The target is a bacterial DUF2590 family protein.

Target sequence: MKYIDLLISNDDLTPDAGGIPEKIADRASIAQDLVHMIRESGLLTEMLANRDAGARRLNMIKITLAVDDDERIVPGTAEITETSLGTYLLTAETVDYGPLSMTLEA

Starting minibinder sequence: SNLAPGEVEVDAERDGDTLTLIIRFAGRVYRLRFAPNELVLVDLETGASATMRIDDRNEPLSQTSEGADPALLDVAENLRRLASILRELQ

A model of the two together, with the target as the first chain:
């Protein structure tokens, strides 16, 4: 396989079971790009350091809007949830390669 | 990706059950007005608008628009999907 079957978690890819290898690699490349963009923003670090729940929610909104603006993402499909303290799940539909999922940790 | 997340700015104000956001990104400025069952999004540069009514599960009940382009409609749909977060800001 050209690319490994992984989902991105911070700087690592996590394997995705049972997917078509070529589509999984393309989703992983998109997810890796998005994770890098989100981490370069500093928004995740702010969400960990900031005890204000409202400020965290505003940053979650910013992240989903930025993801939805990517040309490889079907607009309106990005969703973000807090799965545990400091850990967020972002999901979206890609235009060409099916759904993607990424875990974001500060 | 052609979007830098640090270029996304959101300013929020609350007035009773209504939340107003001024959202700046990708060279555009939007105003969202959000009430428990309705969101109104306006592109402040063009005056285009979209109004969505939603149920308590955030599912769409109706949508009307004036002058809306695809970018405005996509943002409105994203914000509808974020309604649970928006309610927590109020």
């Amino acid at each position: 396989m050209k690319y490994i079957d992984l989902l991105i978690s911070n700087d690592d890819l996590t394997p995705d079971a049972g997917g078509i290898p070529e589509k999984i690699a393309d989703r992983a490349s998109i997810a890796q790009d998005l994770v890098h963009m989100i981490r370069e923003s500093g928004l995740l670090t702010e969400m960990l350091a900031n005890r204000d729940a409202g400020a965290r929610r505003l940053n979650m909104i910013k992240i989903t809007l930025a993801v939805d603006d990517d040309e490889r993402i079907v607009p309106g499909t990005a969703e973000i949830t807090e799965t545990s303290l400091g850990t967020y799940l972002l999901t979206a539909e890609t235009v060409d390669y099916g759904p993607l999922s990424m875990t974001l940790e500060a | 990706s052609n979007l830098a997340p640090g270029e996304v700015e959101v300013d929020a104000e609350r007035d009773g059950d209504t939340l107003t956001l001024i959202i700046r990104f990708a060279g555009r400025v939007y105003r969202l007005r959000f009430a428990p069952n309705e969101l109104v999004l306006v592109d402040l540069e063009t005056g285009a608008s979209a109004t969505m009514r939603i149920d308590d599960r955030n599912e769409p009940l109706s949508q009307t628009s004036e002058g809306a382009d695809p970018a405005l409609l996509d943002v409105a749909e994203n914000l509808r999907r974020l309604a649970s977060i928006l309610r927590e800001l109020q």

All structures and outcomes here are computed rather than measured, with each effect judged by comparing predicted interfaces.

The binder substitution S1V is predicted to weaken binding relative to the starting design, which serves as the template until a mutant outranks it. S1 lies in a loop and only grazes target D70 and R72. The valine mutant has no reliably modelled complex, and such faint contacts do little to explain the loss.

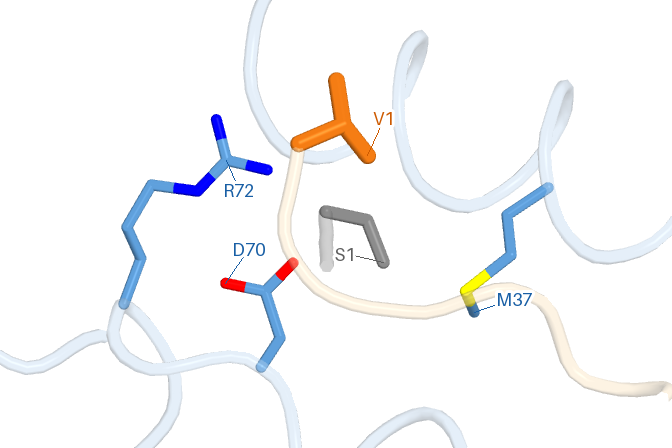
S1V beside target M37, D70 and R72, with the old side chain in gray, the new one in orange and target residues in blue. Dashes in these pictures mark polar contacts in a single prediction; only those that persist from model to model count as bonds in the text.

R81Y makes the design less likely to bind, by the model. From the binder helix, R81 rests against target G76, hydrogen-bonds to its backbone and forms a salt bridge with target E79. The mutant's placement is uncertain, but tyrosine cannot supply that positive charge, which may explain the drop.

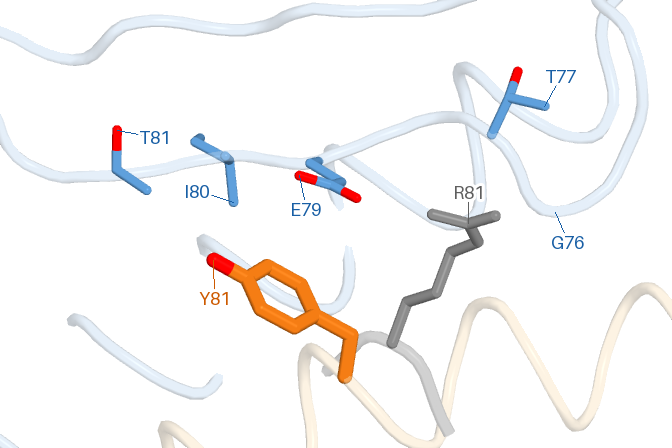
R81Y laid onto the template's pose, near target G76, T77 and E79.

R81I is predicted to diminish binding sharply. No dependable complex emerges. Isoleucine's short, nonpolar side chain can neither donate a hydrogen bond to target G76 nor pair with E79, so both interactions are presumably forfeited.

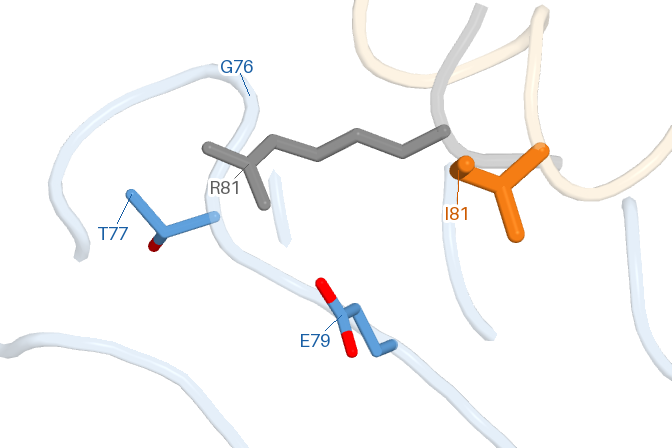
R81I overlaid on the template's pose, with target G76, T77 and E79.

With L89V, the model finds the binder far less likely to bind. L89, near the end of the binder helix, lies against G54, R57 and L58 of a target helix. The mutant cannot be placed with confidence; valine is probably too short to fill the space over the glycine.

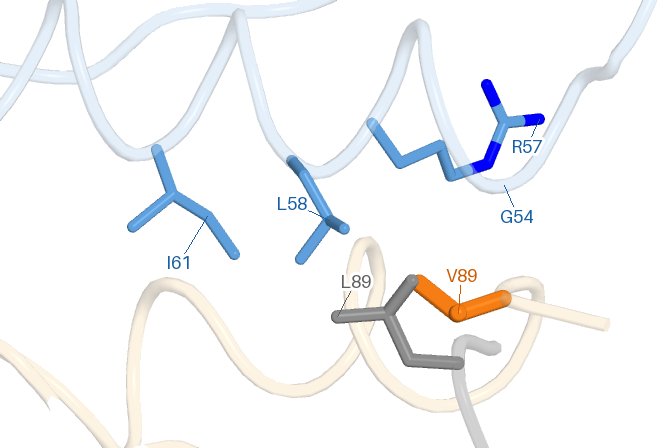
L89V with target G54, R57, L58 and I61.

L21Y is predicted to weaken binding greatly. L21 sits on the binder's second strand and only brushes target I61, so direct contact hardly accounts for the result. The mutant's binding mode is unresolved, and one possibility is that the ring disturbs the binder's own packing.

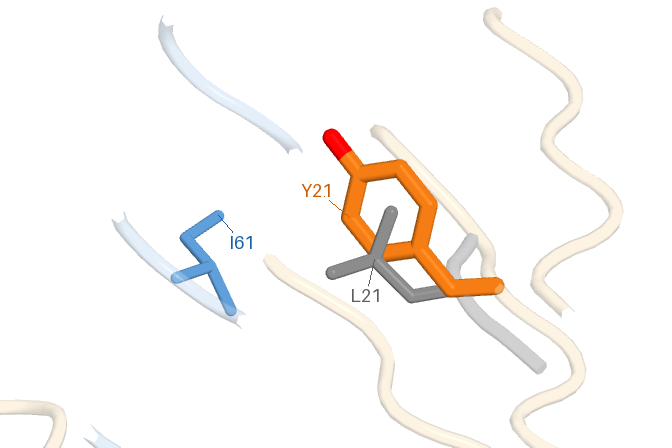
L21Y superimposed on the template's pose, next to target I61.

The L82Y mutant is less likely to bind, by the model. In the template, L82 on the binder helix nestles against target I61 and T64. Tyrosine yields no trustworthy complex, perhaps because its ring is too bulky for the gap between the helices.

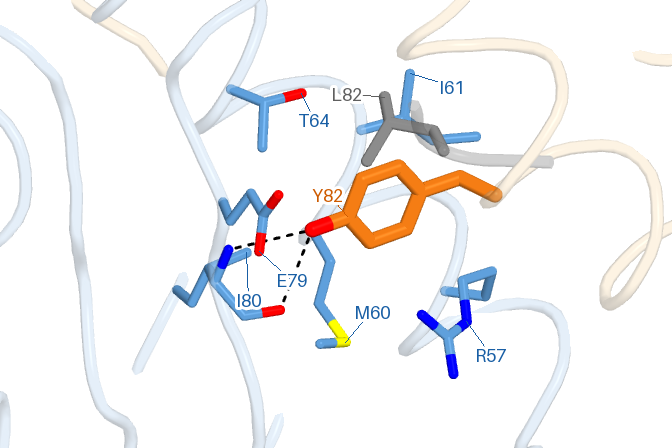
L82Y among target M60, I61, T64, E79 and I80.

I85F is predicted to diminish binding. Binder I85, on the same helix, covers a patch formed by target R57, M60 and I61. Phenylalanine is also nonpolar, so its size or shape is the likelier problem, although the mutant's geometry is too uncertain to show this.

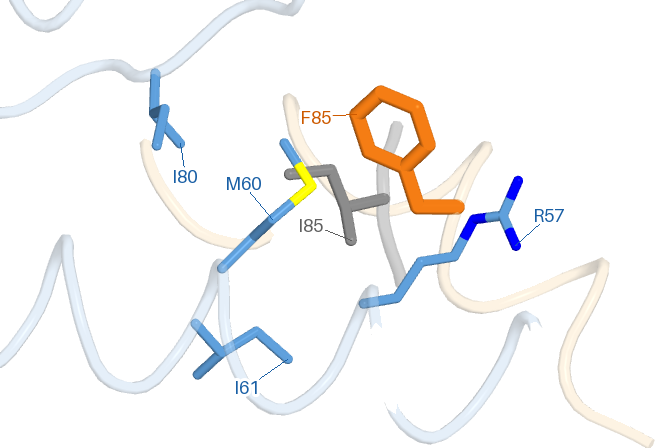
I85F facing target R57, M60, I61 and I80.

R81Q leaves the binder much less likely to bind, by the model. The complex is poorly defined. Glutamine could in principle hydrogen-bond to target G76, but it lacks arginine's reach and its charge for E79. Tyrosine costs less than glutamine or isoleucine, suggesting that a large side chain partly compensates here.

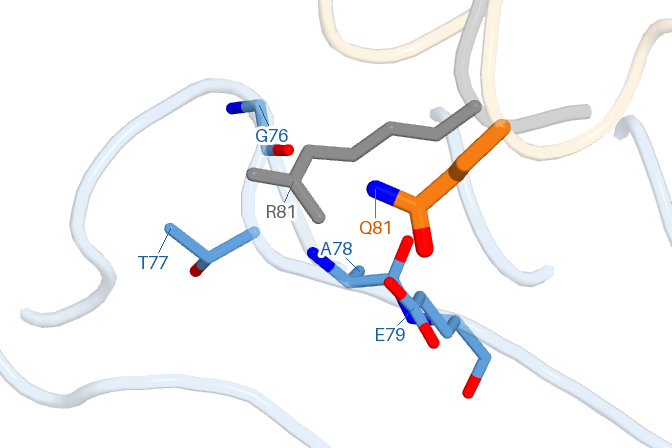
R81Q laid onto the template's pose, alongside target G76, T77, A78 and E79.

For L21K, the prediction is greatly weakened binding. The model settles on no clear arrangement, and leucine's marginal contact with target I61 again explains little. Since both lysine and tyrosine are costly, the binder may need a moderately sized nonpolar residue here to support its fold.

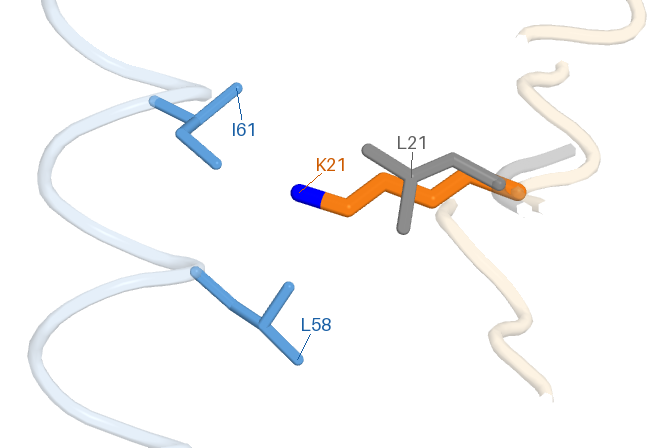
L21K overlaid on the template's pose, near target L58 and I61.

L89R is predicted to diminish binding severely. It puts a long, charged side chain where leucine meets target G54, R57 and L58, and no reliable complex results. Repulsion from R57 may contribute, but together with L89V the result points to a need for leucine's nonpolar fit.

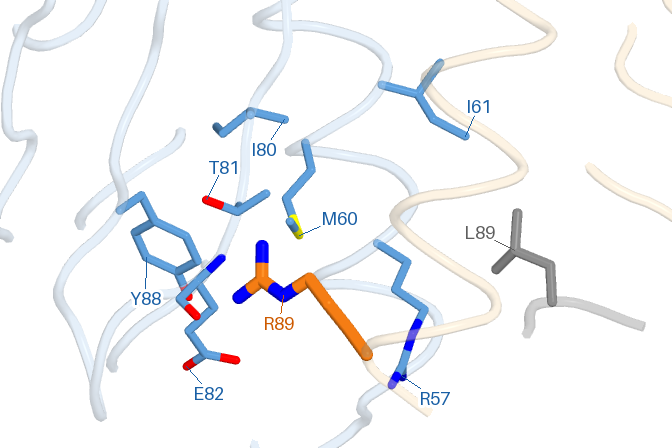
L89R superimposed on the template's pose, with target R57, M60, I61, I80 and E82.

By the model, L82F lowers the likelihood of binding. What replaces leucine's contacts with target I61 and T64 cannot be read from the uncertain complex. Phenylalanine lacks tyrosine's hydroxyl and still loses, which implicates the aromatic bulk they share.

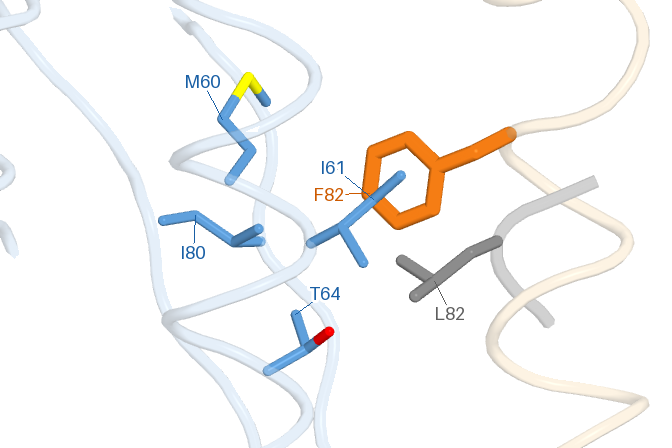
L82F beside target M60, I61, T64 and I80.

I85V is predicted to weaken binding substantially. Valine is just one carbon smaller than the isoleucine that spans target R57, M60 and I61, yet the mutant has no convincing placement. The patch seems to need a close fit, with underfilling costlier than the extra bulk of phenylalanine.

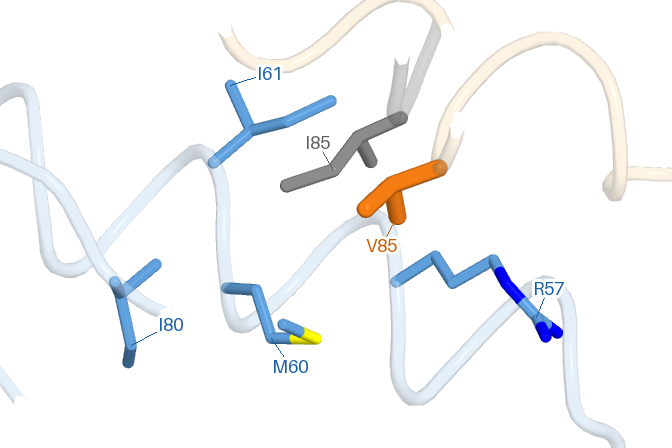
I85V with target R57, M60, I61 and I80.

V10Y gives a mutant that the model considers less likely to bind. V10, on the binder's first strand, leans on target K62, probably along the lysine's hydrocarbon stem. Tyrosine may crowd the target helix, though its own contacts remain unresolved.

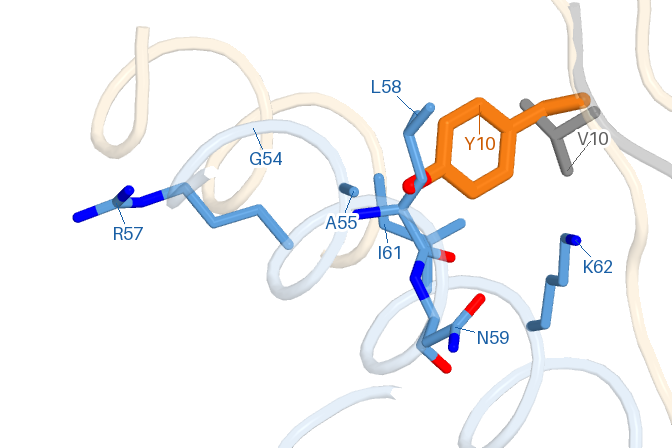
V10Y laid onto the template's pose, near target L58, N59, I61 and K62.

D74A is predicted to boost binding greatly, and this mutant becomes the template. Both aspartate and alanine touch target P75 from the binder helix, so the new contacts arise elsewhere. Binder N78 now meets target G76 and hydrogen-bonds to the backbone of target A78, while binder R81 gains packing against target E79. Removing a negative charge near target D68, along with alanine's preference for helices, plausibly lets the helix seat better.

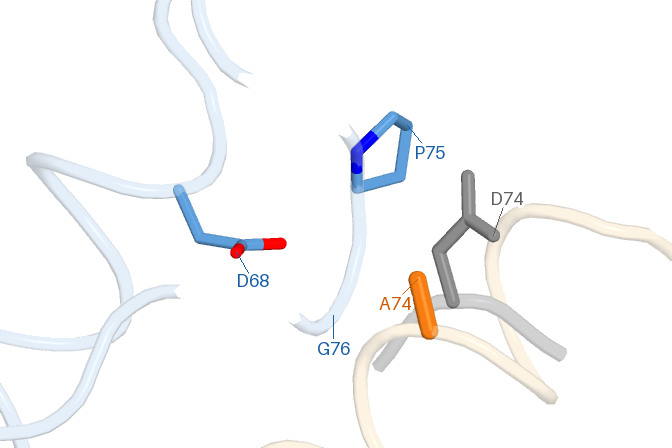
D74A with target D68, P75 and G76.

Adding E88W to the D74A template is predicted to weaken binding. E88 on the binder helix lies against target R57 and forms a salt bridge with it. Tryptophan still touches R57 and also reaches target A53 and G54, but the broader packing apparently fails to repay the lost charge pair. E88 stays.

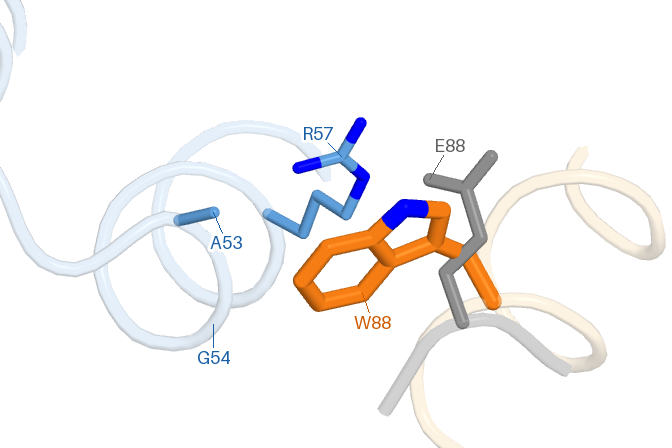
E88W beside target A53, G54 and R57.

I23L makes the design more likely to bind, by the model, and joins D74A in the template. On the binder's second strand, either side chain only skims target L65. Farther away, binder P5 gains contacts with target L43, I63 and A66, while binder F25 loses touch with target D69. The benefit looks indirect, perhaps a repacking that settles the binder's N-terminal loop against the target.

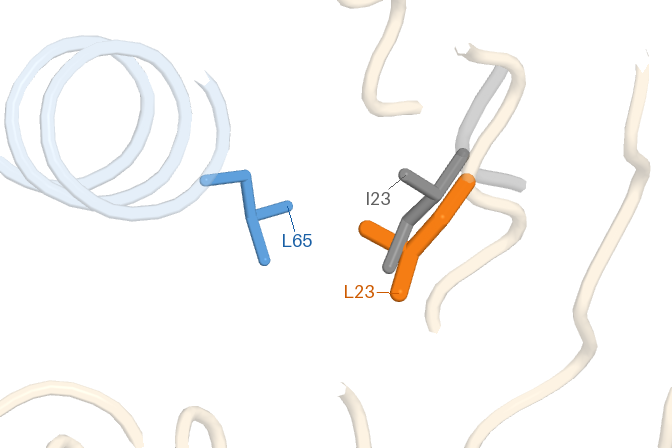
I23L next to target L65.

L82N is predicted to strengthen binding and is carried forward with D74A and I23L. Leucine's packing against target I61 and T64 gives way to hydrogen bonds from asparagine to the backbone of target A78 and I80, plus contact with E79. A small amide appears well suited to this strand edge, offering backbone pairing that the aromatic rings cannot match. Binder N78 also gains hydrogen bonds to the side chain and backbone of target T64, while losing packing against target D68 and G76. Target L58 now meets binder A12 instead of V10.

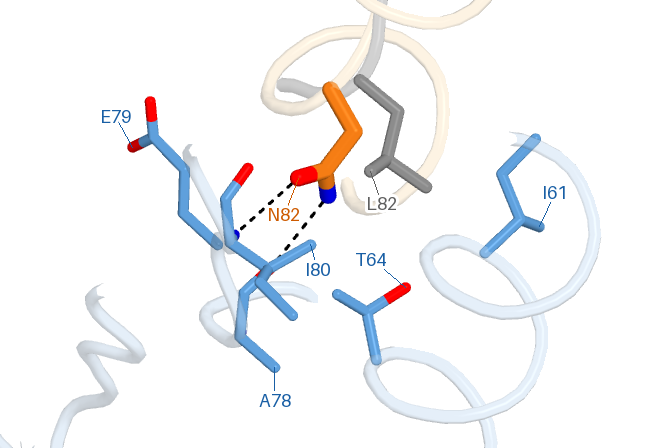
L82N among target I61, T64, A78, E79 and I80.

With N78H, the design is far less likely to bind, by the model, so the template keeps its asparagine. N78 on the binder helix touches target L65 and hydrogen-bonds to target D68 and to both the side chain and backbone of T64. Histidine spreads across target T64, L65, D68, G76 and A78, but retains only the hydrogen bond to the T64 side chain. Packing against target E79 also passes from binder N82 to R81. The lost hydrogen bonds seem to matter more than the added surface.

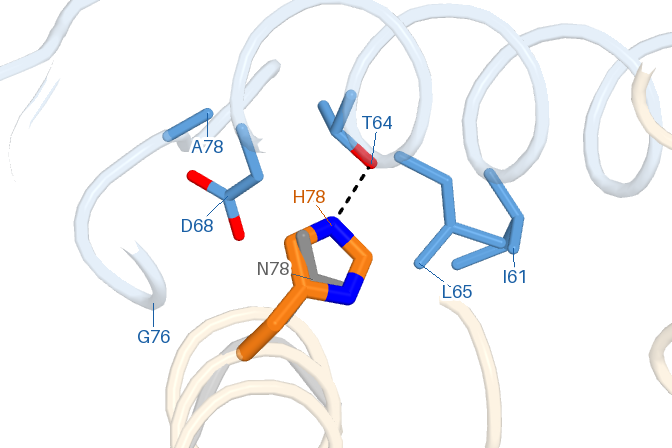
N78H with target T64, L65, D68, G76 and A78.

The best design in the series carries D74A, I23L and L82N. Its interface is confidently predicted, and by the model it is far more likely to bind than the starting design.

Final sequence: SNLAPGEVEVDAERDGDTLTLILRFAGRVYRLRFAPNELVLVDLETGASATMRIDDRNEPLSQTSEGADPALLAVAENLRRNASILRELQ

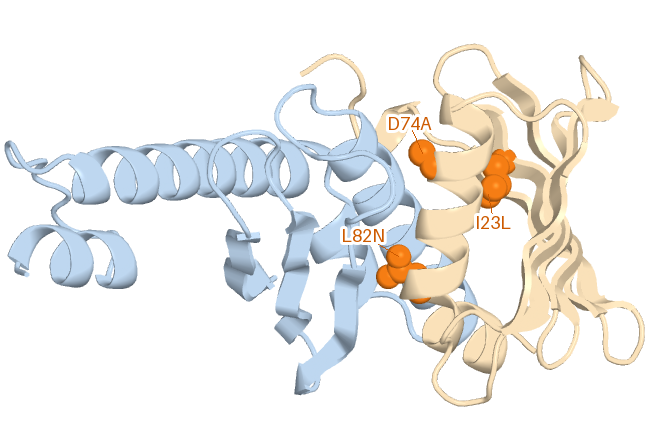
The whole final complex, with the target in pale blue, the binder in pale orange and the side chains changed by D74A, I23L and L82N as orange spheres.

The predictions favor a binder helix that combines close nonpolar packing with well-placed polar groups. Binder I85 and L89 cover the target helix from G54 to I61, with E88 alongside to pair with target R57. Asparagines at binder positions 78 and 82 hydrogen-bond to target T64 and D68 and to the backbone of A78 and I80. Arginine is preferred at binder position 81, where it keeps its hydrogen bond to the target G76 backbone, although the final design lacks the earlier salt bridge to E79. Opposite target P75, alanine is favored over aspartate at binder position 74.

Outside the helix, the favored binder residues are nonpolar. L3, P5, V8, V10, A12 and F25 lie against the target's helices, though of these only V10 is tested by substitution, and leucines at 21 and 23 probably help indirectly. The predictions argue against aromatic rings at binder positions 10, 82 and 85, shortening 85 or 89 to valine, and placing a positive charge at 21 or 89. They also disfavor trading the polar interactions of binder N78 or E88 for a larger contact surface.